Interviewer: How does this 64-residue minibinder sit on its target, a YprB ribonuclease H-like domain-containing protein?

Target: MPKVLFFDIETAPNLSYVWGQWQQDVIEHVTEWYIICFSYKWEHEKKTHVVSLDDFDLYNEDPENDFDVVYKLWQLLDEADIVIGHNSDAFDIKKANARFVYHNFGPTTHYQTVDTLKIARKYFKFNSNRLGHLGEHLGLGGKEVTGGFQTWAGCMKGEAKAWATMKKYAKQDVDLLVDVYERLRPWATNHPNRNVIDSTSRSCPTCGSDRLQKRGVRRTRTMSYQTYQCQRCRSYCRERLTNTSARPDFV

Starting design: MYIAITQPDDDEDDRPLMTSTPEGTIEFNAPMTPEMAWSIARLIEKGILEFDEEGKLRLKHPLQ

Predicted starting complex, target first:
């Protein structure tokens, strides 16, 4: 079975002194961005995990040093065969890589990616492709709790409450990511093929189920295919029916 | 002179997430997020920001 990792990264933003209220005229950077925490879930496990700066002894000495968090993320990505996130190809993976090279890590082993934002853009026309909107629109729950500054003021004054709140929302975001991924993946015809990864031949290439129902034969100009629908994830797959010796001479 | 909080690698939007005014009050240009609240707590601990007597966030030492 391929190792499938869902993840989401939370970063501290840049802090700067600037000449205008816009970023264009930076005088001095006070702090550059770093990873505060990330959340992850293995597909085969029930528990969603959060890894944060305050989990490590380094936090007591250097609270903005993300070395240990980044190293744990590296280990997870190095283990995974498929990595799933929302807008992760453009942001989370690139952010992770930037911190890997910063901390003088080498690249991980290769993995394939699934980006639920790319699925939403390619196969659907939603009014918003934000993860929270998709969750609400599809009835999967997961409205983000938002409020004005006063809602968060208690968290800002108490570090333990700030961490608990951040970890709660980070976990909820990954749980929602899983649900959105499962809802959208039947349409993702370019999804990584699990059969190639784990050397199986008769399972659903999208979700790995062995429950496939024949759904007719489809013919192109050159080939015939037996089509199937997966009874677990509802995606379609096919097998080539035409032996090369039986192919037509003219197409 | 201002203090600004900006998103990493964001070159599509010039507006920062949070800025100060000349009077030292803090303006938010985006909805509050857990990571922004955490970052504000760090700035308070560093002595850059504080809550005033009314509970409003401001620069501890206004820039002049």

Designer: The binder's first strand pairs with the backbone of target Asn14, Ser16 and Val18. Its helix sets Trp38 among target Tyr34, Ile36, Leu53 and Trp163, while other nonpolar side chains cover target Phe149, Trp152 and Met156. All structures and binding changes here are computed, not measured. Each trial alters the parent, meaning the best binder so far.

Interviewer: True or false: Gln7→Asp would cost the binder some binding.

Designer: False; it is predicted to gain, and becomes the parent. In the loop after the first strand, glutamine grazes target Pro13 and Asn14, and aspartate only Asn14. The benefit may be indirect, since binder Asp9 gains a salt bridge to target Lys95.

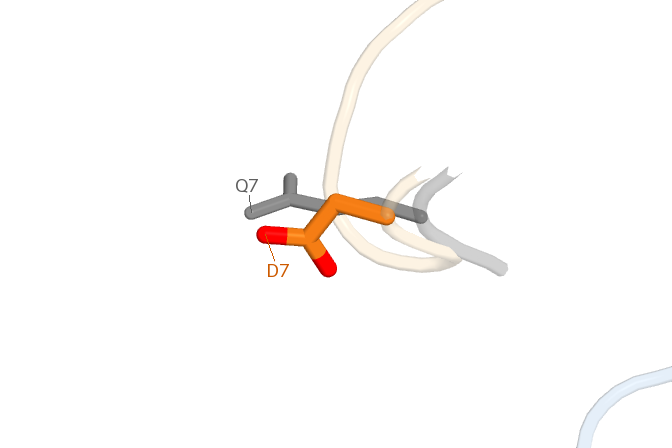
Gln7→Asp, with the old side chain gray and the new orange; target residues, blue in close-ups, are too distant to appear. Dashes in these pictures mark polar contacts in a single prediction; a bond that most other predictions lack is treated as absent in the text.

Interviewer: How does Ala4→Thr change affinity?

Designer: It probably lowers it, by the prediction, so alanine stays. Both residues make the same backbone hydrogen bond to target Ser16. Threonine's branched side chain may fit this strand position awkwardly, but the contacts show no clear cause.

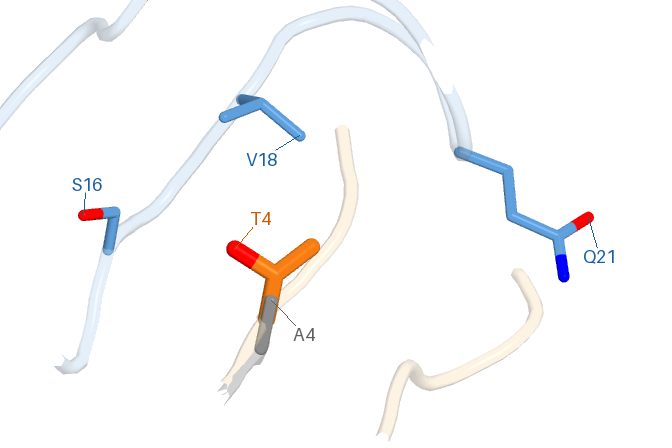
Ala4→Thr, with target Ser16, Val18 and Gln21.

Interviewer: Would Ile5→Leu/Ser39→Thr bind less well than the parent?

Designer: No, it is predicted to bind better, and both substitutions carry forward. On the strand, Leu5 keeps isoleucine's contact with target Pro13 and also reaches Leu15. On the helix, Thr39 meets target Pro13 as serine does. Wider nonpolar coverage may help, though neither substitution is tested alone.

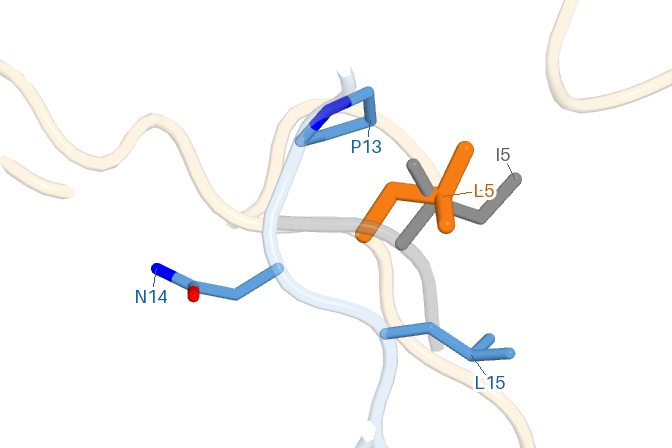
Ile5→Leu, with target Pro13, Asn14 and Leu15.

Interviewer: True or false: Asp10→Ala would weaken binding.

Designer: False; the predicted gain is large, and this becomes the parent. The loop aspartate has no stable partner on the target, and alanine only brushes target Gln24. Removing a charge from a very acidic loop may ease repulsion, and binder Met1 and Tyr2 gain contacts, but little at position 10 explains so large an effect.

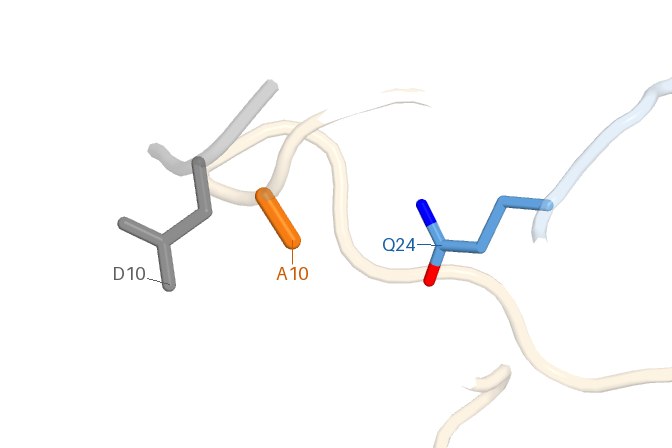
Asp10→Ala, with target Gln24.

Interviewer: What does Ile3→Phe/Asp7→Tyr do to affinity?

Designer: It lowers predicted affinity, so neither is kept. Phe3 lies against target Leu15 and Tyr17 like isoleucine, and Tyr7 preserves a backbone hydrogen bond to target Gln24. The rings add bulk without finding new partners, and binder Pro16 leaves target Trp22. Either substitution could be responsible.

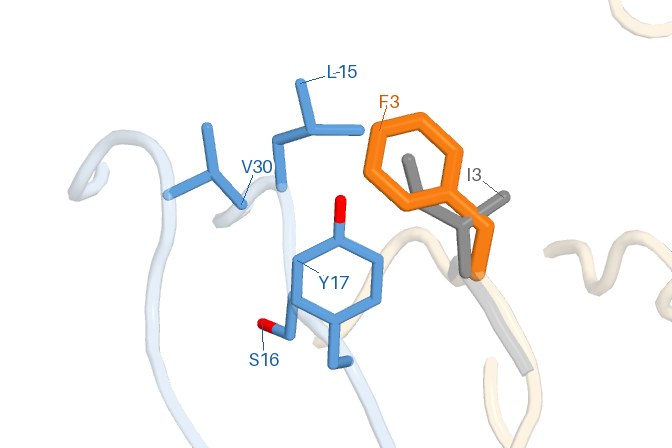
Ile3→Phe, with target Leu15, Tyr17 and Val30.

Interviewer: Would the Arg42→Val variant bind less well?

Designer: No, about as well in the prediction, and the parent stands. Valine still touches target Pro63 and Glu64 from the helix, but gives up arginine's salt bridges to target Glu64 and Glu159. Those bridges may be worth little, as is common where water competes for the charges.

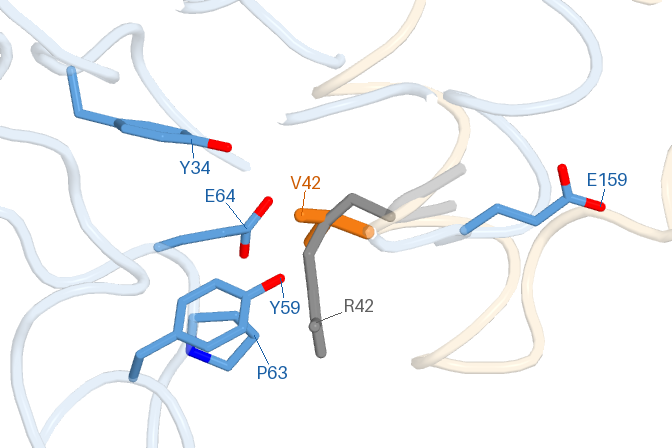
Arg42→Val, with target Pro63, Glu64 and Glu159.

Interviewer: True or false: Ile3→Leu/Leu43→Ala would cost some binding.

Designer: False; predicted binding is retained, and the parent is unchanged. Leu3 covers target Leu15 and Tyr17 like the equally sized isoleucine. Helix position 43 only skims target Leu15 with either side chain, so shortening it seems to sacrifice little.

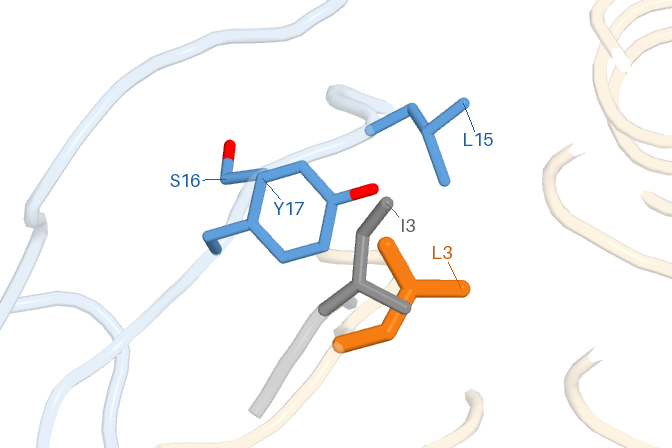
Ile3→Leu, with target Leu15, Ser16 and Tyr17.

Interviewer: How does Met1→Ala affect affinity?

Designer: It is expected to lower it, so methionine stays. That long, flexible side chain rests on target Tyr17 and Ile27, whereas alanine scarcely reaches target Val18 and Ile27. The binder's tip apparently supplies useful nonpolar contact.

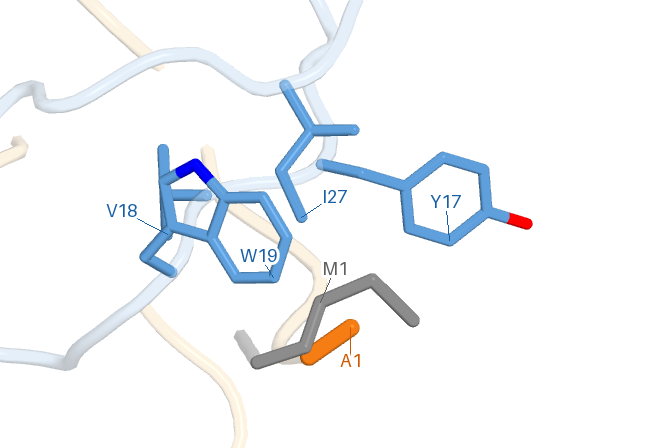
Met1→Ala, with target Tyr17, Val18 and Ile27.

Interviewer: Would Pro22→Gln/Leu43→Ala bind less well than the parent?

Designer: No, it is predicted to bind better, and both carry forward. Loop position 22 has no lasting target contact before or after, but Ala43 now settles against target Leu15, and binder Ser20 gains a backbone hydrogen bond to target Gln21. Removing proline may let the loop adjust, though the two effects cannot be separated.

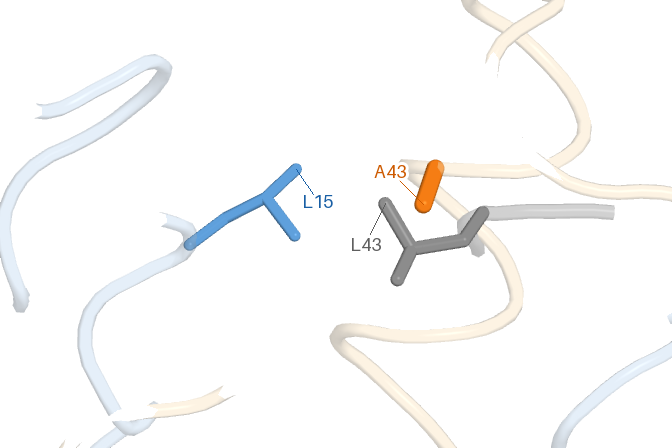
Leu43→Ala, with target Leu15.

Interviewer: True or false: Ile3→Pro/Ile48→Asn would reduce binding.

Designer: True, the predicted loss is large, and both are dropped. Pro3 keeps target Tyr17 but loses Leu15, while loop residue Asn48 gives up isoleucine's contact with target Val30. Proline also suits strands poorly, so backbone strain may compound the loss of nonpolar contact.

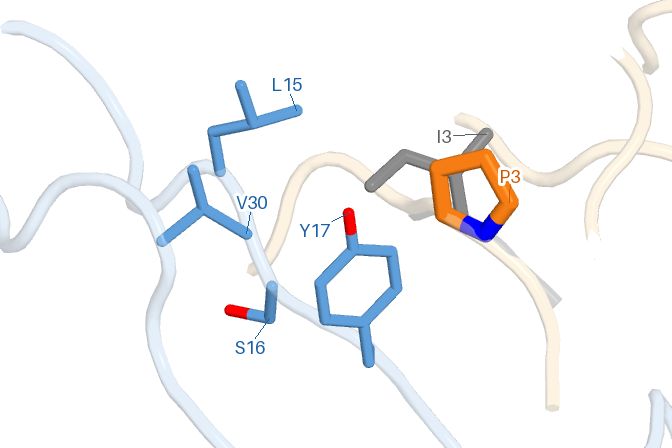
Ile3→Pro, with target Leu15, Tyr17 and Val30.

Interviewer: How does Ile3→Leu/Thr6→Ser change affinity?

Designer: It probably leaves it unchanged, as modelled, so the parent stays. Leu3 again keeps isoleucine's partners. Ser6 loses threonine's side-chain hydrogen bonds to target Asn14 and Ser16 but retains the backbone pairing with Asn14, which may matter more.

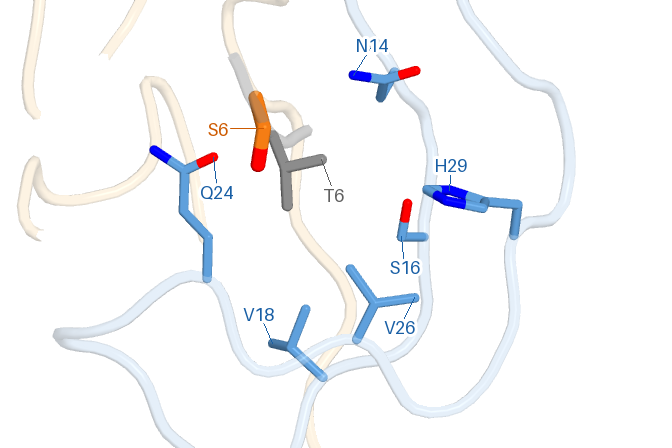
Thr6→Ser, with target Asn14, Ser16 and Gln24.

Interviewer: Would Asp13→Gln bind less well?

Designer: No, it is expected to bind about as well, and is not adopted. Either loop residue makes only glancing contact with target Trp22 and Gln23. Removing a charge from this acidic loop evidently does not help at every position.

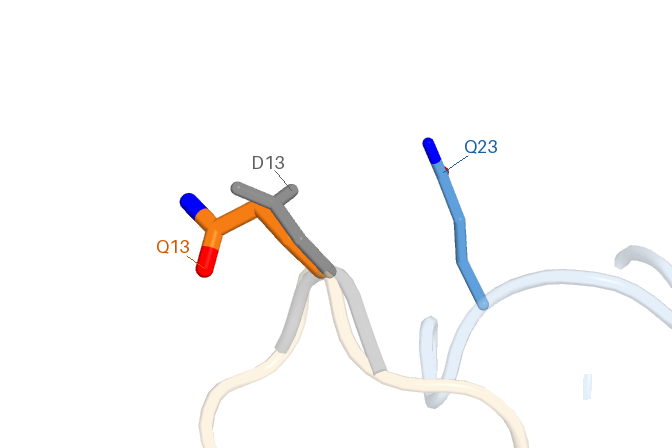
Asp13→Gln, with target Gln23.

Interviewer: True or false: Glu12→Asp/Trp38→Tyr would sacrifice some binding.

Designer: False; computed binding holds level, and the parent remains. Asp12 keeps the loop's backbone bond to target Gln24 and no longer sits near the like charge of target Asp25. Tyr38 keeps tryptophan's nonpolar partners, adds target Tyr59 and hydrogen-bonds to the backbone of target Pro63. The pocket seems to accept either ring.

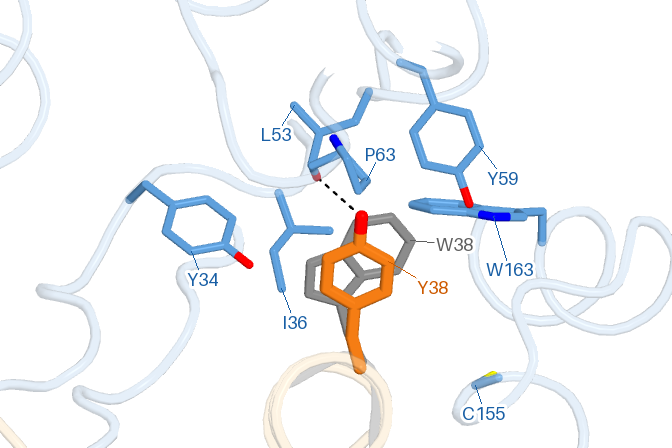
Trp38→Tyr, with target Tyr34, Tyr59, Pro63 and Trp163.

Interviewer: And how does Glu12→Pro/Trp38→Tyr change affinity?

Designer: Predicted affinity is about the same, so neither is kept. Tyr38 repeats those contacts, and Pro12 also avoids the charge clash while holding target Gln24 through its backbone. That bond appears to need no particular side chain.

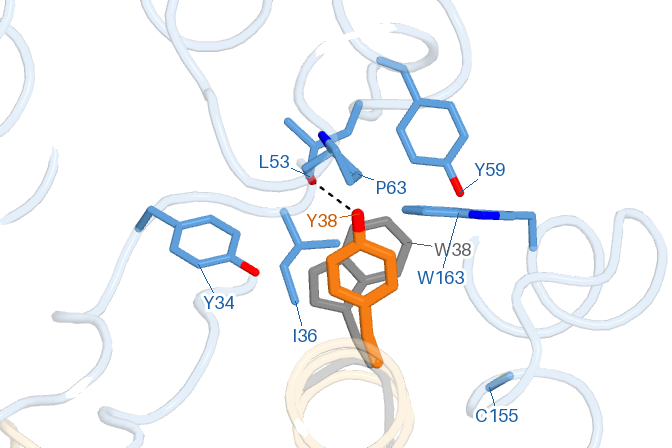
Trp38→Tyr, with target Ile36, Leu53, Tyr59 and Pro63.

Interviewer: Would Tyr2→Ile/Arg15→Leu bind less well than the parent?

Designer: Yes, less well by prediction, and the pair is discarded. Ile2 keeps the strand pairing and touches target Val18 and Gly20, but loses tyrosine's reach to target Trp19 and Gln21. In the loop, Leu15 meets target Trp22 as arginine does. The missing ring is a plausible cause, though not an isolated one.

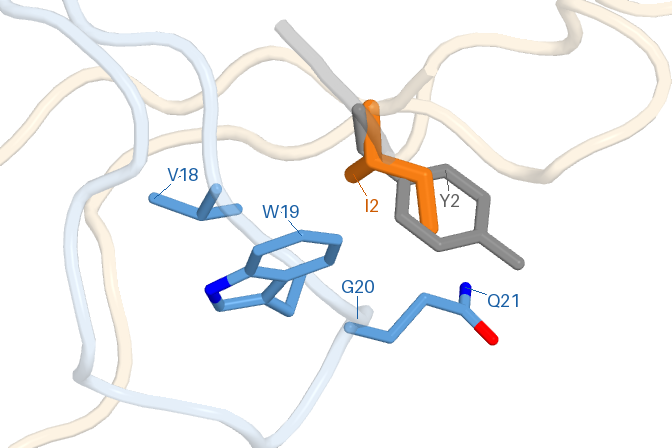
Tyr2→Ile, with target Val18, Trp19, Gly20 and Gln21.

Interviewer: True or false: Leu5→Ala/Phe28→Trp would cost binding.

Designer: True, binding is predicted to fall, so the parent stays. Ala5 keeps target Pro13 but falls short of Leu15. On the binder's third strand, the bulkier Trp28 loses phenylalanine's contact with target Phe149. Either nonpolar loss could matter.

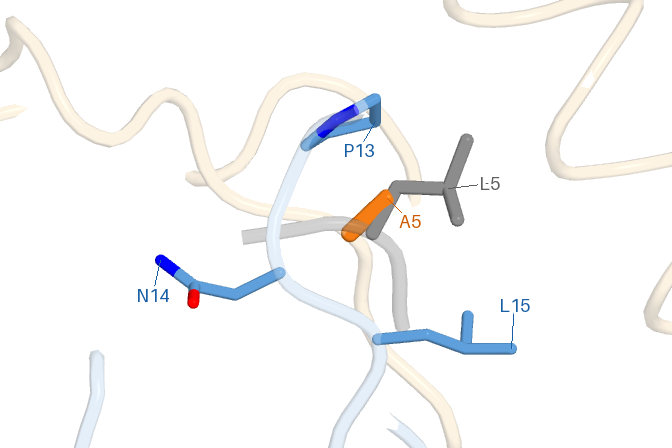
Leu5→Ala, with target Pro13, Asn14 and Leu15.

Interviewer: What happens to affinity with Ala4→Lys/Ala41→Gly?

Designer: It is predicted to stay level, and neither carries forward. Lys4 keeps alanine's contacts and adds hydrogen bonds to the backbone of target Gln23 and Gln24. In the helix, Gly41 lacks a methyl group and largely loses target Met156. A gain and a loss may cancel, or both may be minor.

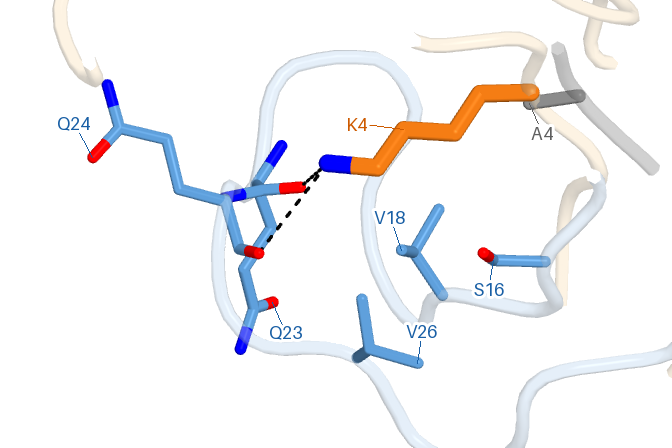
Ala4→Lys, with target Val18, Gln23 and Gln24.

Interviewer: Would the Leu5→Ser variant bind less well?

Designer: Yes, its predicted binding is weaker, so leucine stays. Serine hydrogen-bonds to the backbone of target Asn14 but abandons target Pro13 and Leu15, and binder Thr6, Asp7 and Glu12 lose hydrogen bonds to the target. This lone substitution suggests that the site needs nonpolar bulk.

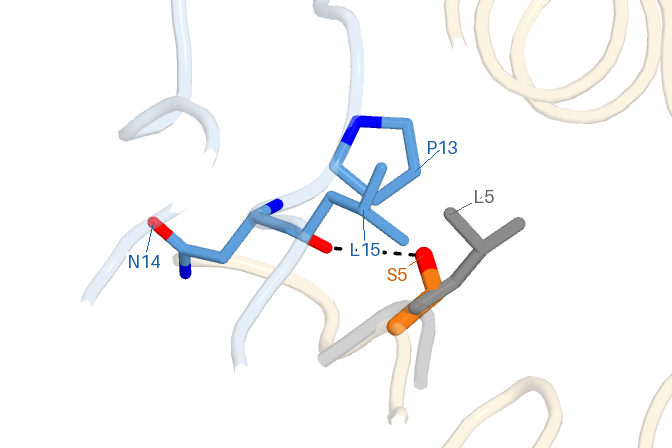
Leu5→Ser, with target Pro13, Asn14 and Leu15.

Interviewer: Which design comes out best overall?

Designer: The one carrying Ile5→Leu/Gln7→Asp/Asp10→Ala/Pro22→Gln/Ser39→Thr/Leu43→Ala. It is predicted to bind far better than the start, with a confidently modelled interface.

Final design: MYIALTDPDADEDDRPLMTSTQEGTIEFNAPMTPEMAWTIARAIEKGILEFDEEGKLRLKHPLQ

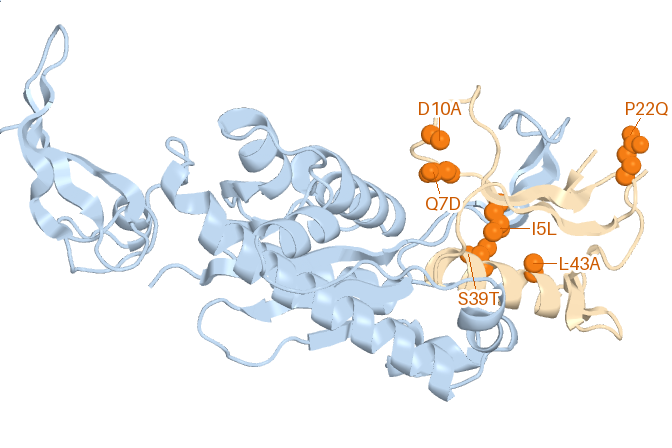
The final complex, with the target pale blue, the binder pale orange and side chains that differ from the start as orange spheres.

Interviewer: So what does this target want from a binder?

Designer: The predictions favor a strand paired with target Asn14 through Val18, with nonpolar side chains covering the neighboring surface. That means binder Met1 on target Tyr17 and Ile27, isoleucine or leucine at position 3, and Leu5 across target Pro13 and Leu15. Binder position 2 probably prefers a ring, and the following loop does best with Asp7 and especially Ala10.

They also favor keeping tryptophan or tyrosine at binder position 38, and probably Phe28 against target Phe149 and Ile48 against target Val30. Binder positions 6, 12, 13 and 42 tolerate the replacements tried, and extra hydrogen bonds or salt bridges do not reliably help. They argue against small residues at binder positions 1 and 5 and threonine at 4. Proline at 3, and rings at 3 and 7, also look best avoided, though that evidence comes only from paired substitutions.